# Nanobody mutations at a charged surface of ZapA

A surface rich in carboxylates, amides and arginines poses a chemical problem: a binder must replace the hydrogen bonds these groups make with water while finding somewhere to pack. The target here, cell division protein ZapA from Flavobacteriales, presented such a site across helices and strands. All structures and outcomes below were computed predictions, without experimental verification.

Target sequence: METIRLNIAGREYPLRAPASEVENLRRAAATINDQFDAFKAQFNAEDPVDLLAMTALHLATRGQPKDQDKAASTEHIPEATRERMAEISTHLKHLLEV

Starting nanobody: QVQLQESGGGLVQPGGSLRLSCAASGFSFKYDYMSWVRQAPGEGREWVSSISSSGRFTWYADSVKGRFTIARDNVKNTLYLLMDSLKSDDTAVYYCAKTYSSFGDSPVEYWGQGTQVTVSS

In silico complex, binder last:
Amino acid sequence: METIRLNIAGREYPLRAPASEVENLRRAAATINDQFDAFKAQFNAEDPVDLLAMTALHLATRGQPKDQDKAASTEHIPEATRERMAEISTHLKHLLEV
Amino acid sequence: QVQLQESGGGLVQPGGSLRLSCAASGFSFKYDYMSWVRQAPGEGREWVSSISSSGRFTWYADSVKGRFTIARDNVKNTLYLLMDSLKSDDTAVYYCAKTYSSFGDSPVEYWGQGTQVTVSS
């Protein structure tokens, strides 16, 4: 077990993990941060919590098994799901503007 | 032990160019944000530029945008700052820094030793 420090969305998180998992955890944090920065560049939003929530949603929908590339495209998302995602995105943008 | 060692500073004329380097050791450089911060004589420290862990995203203070370029080599664990069109206002000690995020309000986790850049006619 090793103590590592992960930087995620501008915050440091001390964690204990087996040495065999340290590389995977650091790579995962870097992946989260890359997508976080992509959304930050795309939206005029500075709240790390809102940006991290959007990042988590994006990564969770990309991480689905089978047809992952199709699931990442809004063109392949069922109408009901697309509407729910639009509602969430609009709600987050409203909260950021308040 | 984390170490950040800057080099490449010196005396240049206005309009000149310099390349700063920062050799990093003691941590997994390729997974961290890195930044350049400078301190002019009698001034506080001023954020200059930051780069994401992969190098995919870069950020610059308005005062240097278009003139400075931040880059990194994750194989050599080295951070760079390419400075073009230097002005007298760029005279400062330049620090390599390991930071938590992309912008100048990020806390600095580790500071380098600093390298002097002097721009004078």

Numbering runs sequentially along each chain, without an antibody scheme. Target residues are labelled ZapA; all others belong to the nanobody. Each step was built on and compared with the baseline, the best design up to that point.

## Step 1: p.Ser54Asn and p.Arg56Ser

In CDR2, Ser54, which grazed ZapA Asp34, became asparagine, and Arg56, salt-bridged to that aspartate, became serine. The modelled interface deteriorated. No reliable pose emerged, possibly because the charge pair was lost.

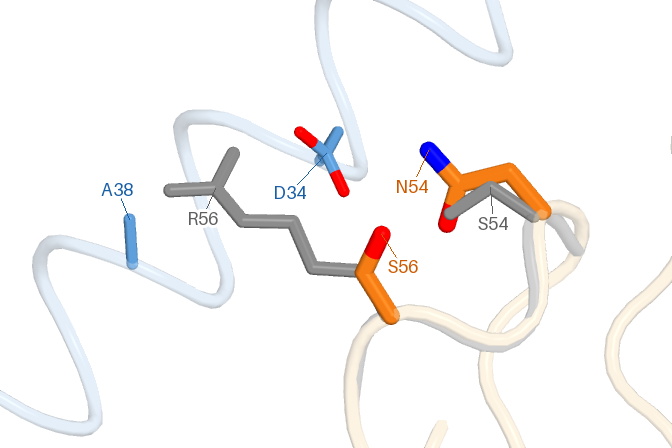
Mutations p.Ser54Asn and p.Arg56Ser on the baseline pose, with old side chains gray, new ones orange, and ZapA Asp34 and Ala38 blue. Here and below, any dashes link polar atoms that lie close in one sampled model; only those that persist from model to model count as bonds in the text.

## Step 2: p.Tyr31Gly and p.Phe57Ser

Tyr31 in CDR1 hydrogen-bonded to ZapA Glu23 and lay against ZapA Glu23, Arg26 and Arg27; Phe57 in CDR2 covered ZapA Asp37 and Ala38. With both rings removed, the modelled interface deteriorated. Placement became uncertain, plausibly through lost packing.

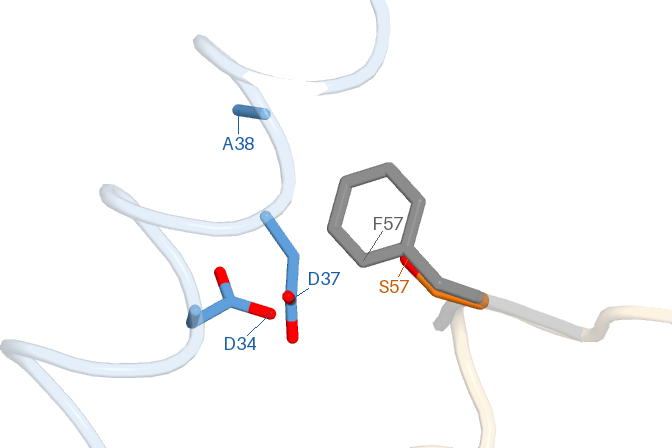
Mutation p.Phe57Ser, overlaid near ZapA Asp34, Asp37 and Ala38.

## Step 3: p.Tyr33Arg, p.Arg56Lys and p.Glu109Arg

Basic residues replaced Arg56, the partner of ZapA Asp34; CDR3's Glu109, near the like-charged ZapA Glu12; and CDR1's Tyr33, which rested on ZapA Asn33 and Asp37 and hydrogen-bonded to the latter. The modelled interface deteriorated. No dependable pose remained, suggesting that positive charge could not substitute for fit.

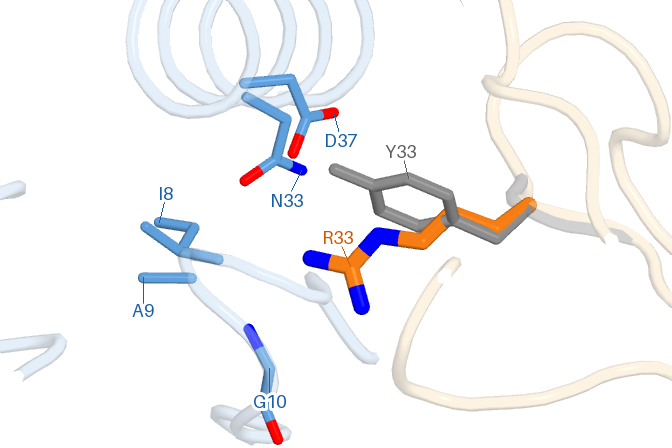
Mutation p.Tyr33Arg, overlaid near ZapA Asn33 and Asp37.

## Step 4: p.Arg56His, p.Phe57Leu and p.Glu109Gln

These mutations shortened the residue paired with ZapA Asp34, removed the ring over ZapA Asp37 and Ala38, and neutralized the charge near ZapA Glu12. The modelled interface deteriorated, leaving no clear pose. Any relief of repulsion was apparently outweighed.

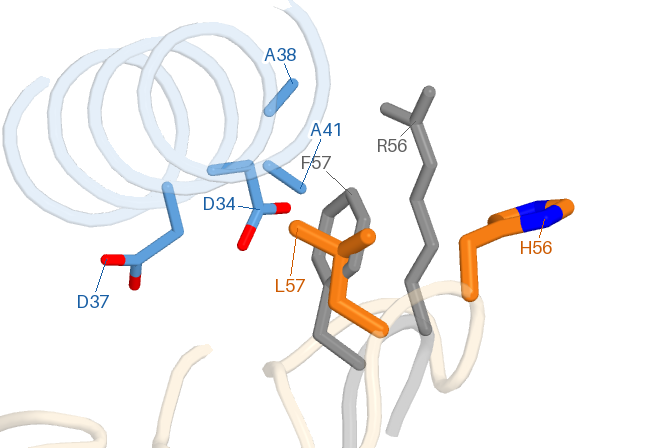
Mutations p.Arg56His and p.Phe57Leu beside ZapA Asp34, Asp37 and Ala38.

## Step 5: p.Tyr31Lys, p.Ser54Gly and p.Tyr100His

Lysine replaced Tyr31 beside ZapA Glu23, glycine replaced Ser54 near ZapA Asp34, and histidine replaced CDR3's Tyr100, which lay across ZapA Asn7, Gly10 and Glu12. Deterioration of the modelled interface followed. Contacts were unresolved, but ZapA Arg26 and Arg27 may have repelled the lysine.

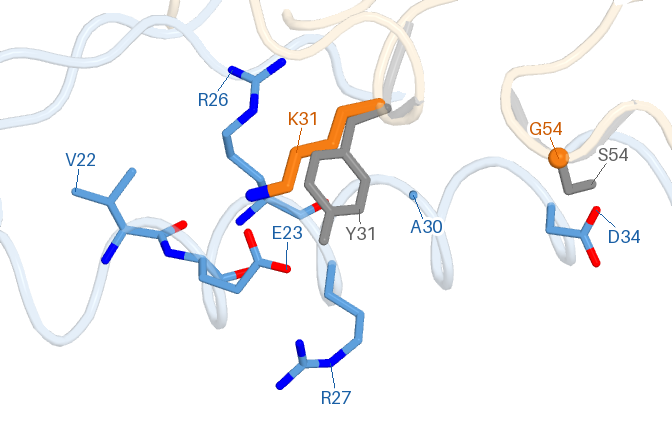
Mutations p.Tyr31Lys and p.Ser54Gly, overlaid near ZapA Glu23, Arg26, Arg27 and Asp34.

## Step 6: p.Tyr31Asp, p.Phe57Asn and p.Tyr100Ser

Small polar residues replaced rings that had met ZapA Arg26, Asp37 and Glu12, respectively. The modelled interface deteriorated. The nanobody found no convincing position, perhaps because the shorter side chains buried too little surface.

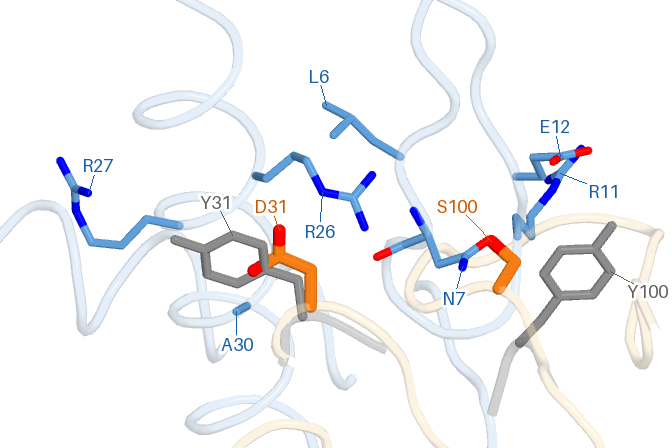
Mutations p.Tyr31Asp and p.Tyr100Ser, overlaid near ZapA Asn7, Glu12, Arg26 and Arg27.

## Step 7: p.Tyr31His and p.Asp32Trp

Both CDR1 residues contacted ZapA Arg26, Tyr31 by packing and Asp32 through a salt bridge. With histidine and tryptophan in their places, the modelled interface deteriorated. The pose was indeterminate; lost charge pairing or added bulk could have contributed.

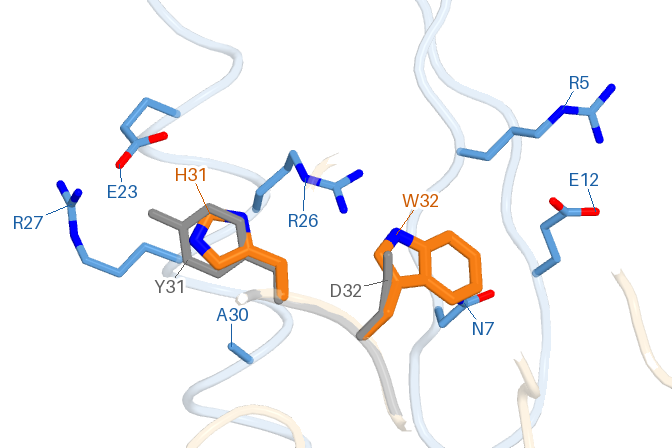
Mutations p.Tyr31His and p.Asp32Trp, overlaid near ZapA Glu23, Arg26 and Arg27.

## Step 8: p.Tyr33Asn and p.Trp59His

Tyr33 and CDR2's Trp59, both pressed against ZapA Asp37, gave way to smaller residues. The modelled interface deteriorated and its geometry became uncertain, suggesting that the large rings had helped to seat this aspartate.

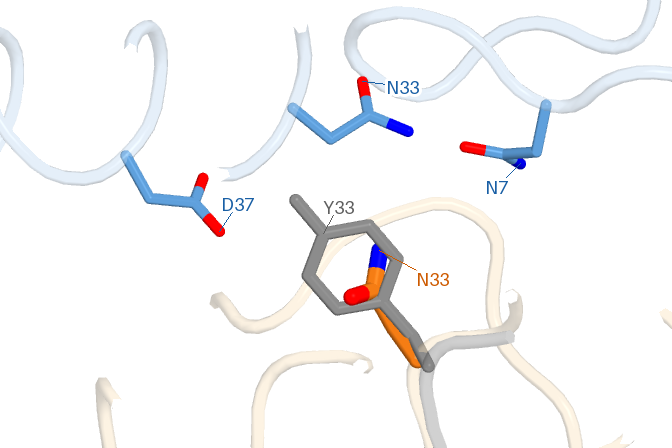
Mutation p.Tyr33Asn with ZapA Asn7, Asn33 and Asp37.

## Step 9: p.Arg56Leu and p.Ser101Asp

Leucine replaced the arginine bridging to ZapA Asp34, and aspartate replaced CDR3's Ser101, which brushed ZapA Gly10. The modelled interface deteriorated, so the starting design remained the baseline. No trustworthy pose resulted, conceivably because leucine cannot pair with a carboxylate.

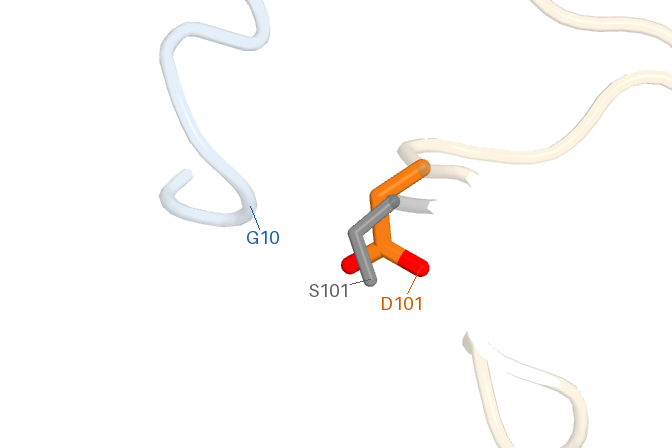
Mutation p.Ser101Asp beside ZapA Gly10.

## Step 10: p.Tyr100Thr and p.Pro107Arg

Within CDR3, Tyr100 covered ZapA Asn7, Gly10 and Glu12, whereas Pro107 had no persistent target contact. With threonine and arginine substituted, the modelled interface improved, and both mutations entered the baseline. Thr100 made a backbone hydrogen bond to ZapA Asn7 and packed against ZapA Glu12; Arg107 had no stable partner. The new bond or a loop freed of proline may have helped, but their effects were not separated.

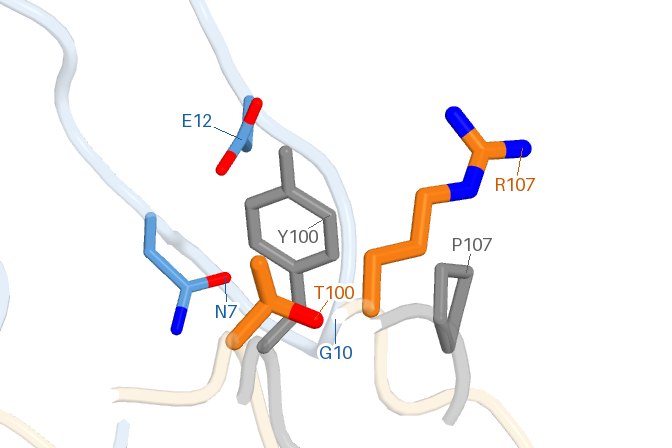
Mutations p.Tyr100Thr and p.Pro107Arg with ZapA Asn7, Gly10 and Glu12.

## Step 11: p.Ser52Asn, p.Phe57Val and p.Asp105Asn

Asparagines replaced CDR2's Ser52, which scarcely reached ZapA Asp37, and CDR3's Asp105, which lacked a lasting contact. Valine replaced Phe57 over ZapA Asp37 and Ala38. The modelled interface improved, and all three were carried forward.

Asn52 hydrogen-bonded to ZapA Asp34 and Asp37, Val57 still packed against ZapA Asp37, and Asn105 skimmed ZapA Gly10. Arg56 also gained a hydrogen bond to ZapA Gln35. This richer polar network probably helped compensate the carboxylates for displaced water.

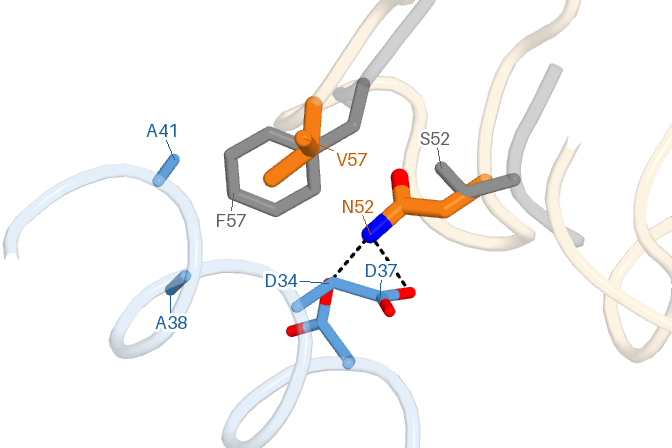
Mutations p.Ser52Asn and p.Phe57Val beside ZapA Asp34, Asp37 and Ala38.

## Step 12: p.Ser53Met, p.Trp59Leu and p.Ser101Asp

Ser53 in CDR2 lightly touched ZapA Ala30, Trp59 leaned on ZapA Asp37, and Ser101 grazed ZapA Asn7 and Gly10. On their replacement, the modelled interface deteriorated sharply. No credible pose survived; crowding by methionine, loss of the indole and added negative charge were all possible causes.

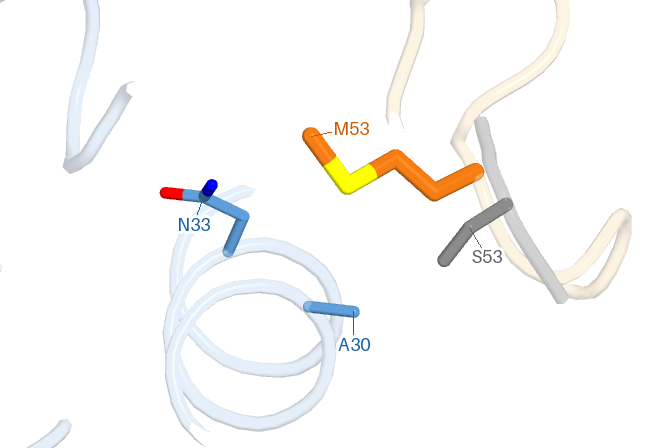
Mutation p.Ser53Met beside ZapA Ala30 and Asn33.

## Step 13: p.Tyr31Glu and p.Asn52Arg

Charged residues replaced Tyr31, lying along ZapA Glu23, Arg26, Arg27 and Ala30, and Asn52, bonded to ZapA Asp34 and Asp37. The modelled interface deteriorated severely. Placement was unreliable, perhaps because glutamate repelled ZapA Glu23 and arginine overfilled the asparagine's space.

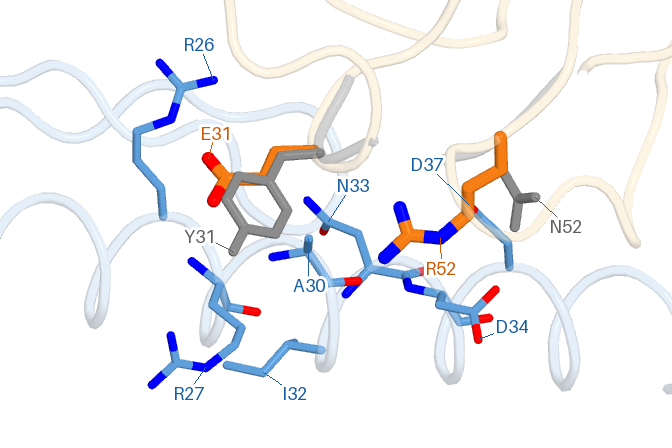
Mutations p.Tyr31Glu and p.Asn52Arg, overlaid near ZapA Arg26, Arg27, Asp34 and Asp37.

## Step 14: p.Phe29Ile, p.Phe103Gly and p.Glu109Asp

Neither Phe29 in CDR1 nor Phe103 in CDR3 consistently touched the target in this baseline, while Glu109 remained near ZapA Glu12. When all three were made smaller, the modelled interface improved, and the variant became the baseline. The pose shifted, and none of the new residues held a target contact. Reduced repulsion from ZapA Glu12 was plausible, although the contacts did not fully explain the gain.

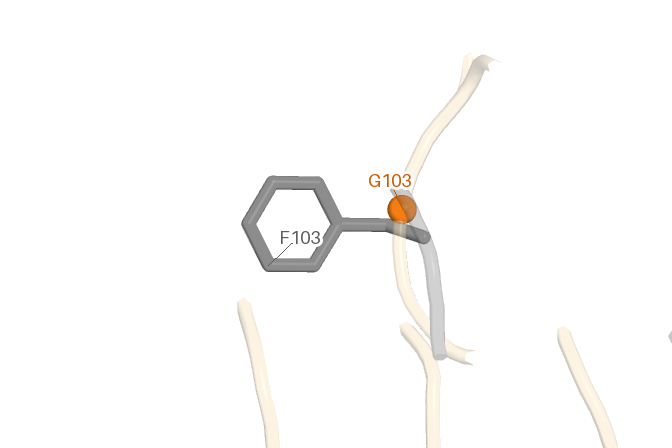
Mutation p.Phe103Gly, with the old binder laid onto the new pose and no ZapA residue near enough to draw.

## Step 15: p.Val57His, p.Trp59Tyr and p.Thr100Asn

Val57 and Trp59 sat against ZapA Asp37, and Thr100 now only brushed ZapA Asn7. Their replacement brought a large deterioration of the modelled interface. In a shifted pose, His57 packed against ZapA Asp37 and Ala38 and hydrogen-bonded to the latter's backbone. Asn100 made a backbone hydrogen bond to ZapA Asn7 and bonded to the backbone of ZapA Gly10, but Tyr59 hardly reached ZapA Asp37. The added bonds apparently could not offset lost indole packing or the cost of burying polar groups.

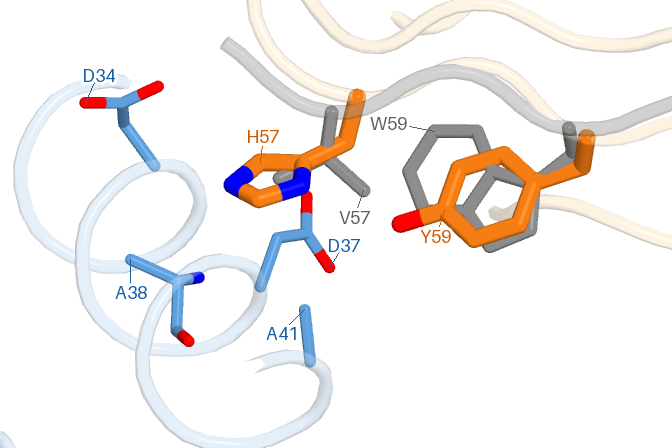
Mutations p.Val57His and p.Trp59Tyr beside ZapA Asp37 and Ala38.

## Step 16: p.Tyr31Ile, p.Tyr33Phe and p.Ser101Gln

Each mutation removed a hydroxyl: Tyr31 had hydrogen-bonded to ZapA Glu23 and Arg27, Tyr33 to ZapA Asp37, and Ser101 had skirted ZapA Asn7. The modelled interface deteriorated markedly, and the baseline stood. No pose could be assigned, consistent with a role for the tyrosine hydrogen bonds.

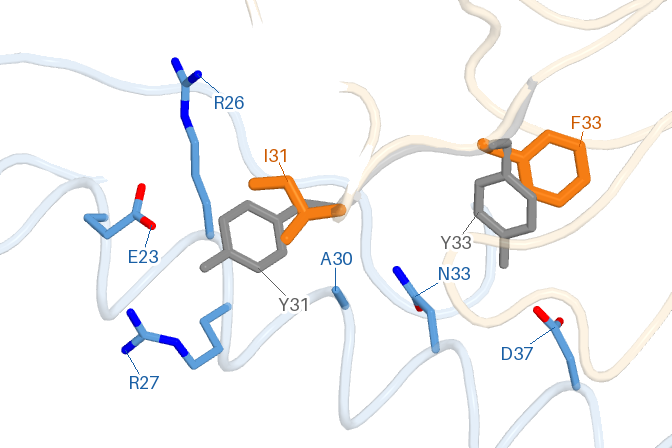
Mutations p.Tyr31Ile and p.Tyr33Phe, overlaid near ZapA Glu23, Arg27, Asn33 and Asp37.

## The resulting design

The best design combined the mutations of steps 10, 11 and 14. Its modelled interface improved greatly over the start and was predicted with moderate confidence.

Final sequence: QVQLQESGGGLVQPGGSLRLSCAASGFSIKYDYMSWVRQAPGEGREWVSSINSSGRVTWYADSVKGRFTIARDNVKNTLYLLMDSLKSDDTAVYYCAKTTSSGGNSRVDYWGQGTQVTVSS

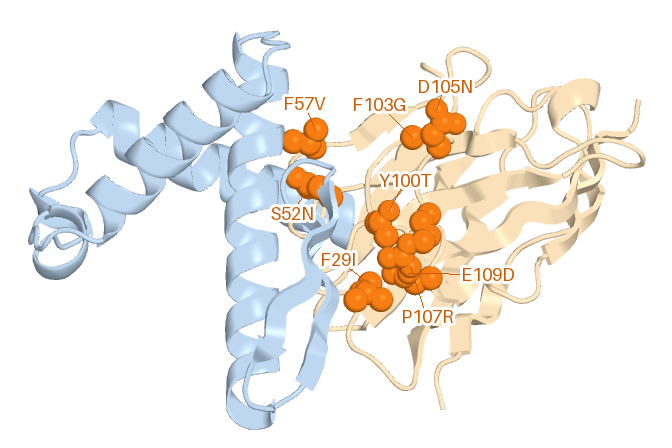
The final complex, with ZapA pale blue, the nanobody pale orange and side chains differing from the start as orange spheres.

## What the predictions favored

Because mutations always came in groups, individual preferences remained inferences. The predictions favored hydrogen-bond donors around ZapA Asp34 and Asp37: tyrosine at 33, asparagine at 52, serine at 54 and a salt-bridging arginine at 56, with Val57 and Trp59 supplying packing. Tyrosine at 31 combined packing along the helix with hydrogen bonds to ZapA Glu23 and Arg27. Near the strands, compact Thr100 and Asp109 accompanied Arg107, which ultimately paired with ZapA Glu12 despite lying near ZapA Arg5. Framework Arg19 rested against ZapA Val98.

Every variant replacing Tyr31, Tyr33, Ser54, Arg56, Trp59 or Ser101 fared worse, and neither extra positive charge nor extra hydrogen bonds guaranteed a gain. The predictions thus favored keeping the aromatics at 31, 33 and 59 and the arginine at 56, fitting short polar donors among them, and avoiding bulky side chains at 52 and 53.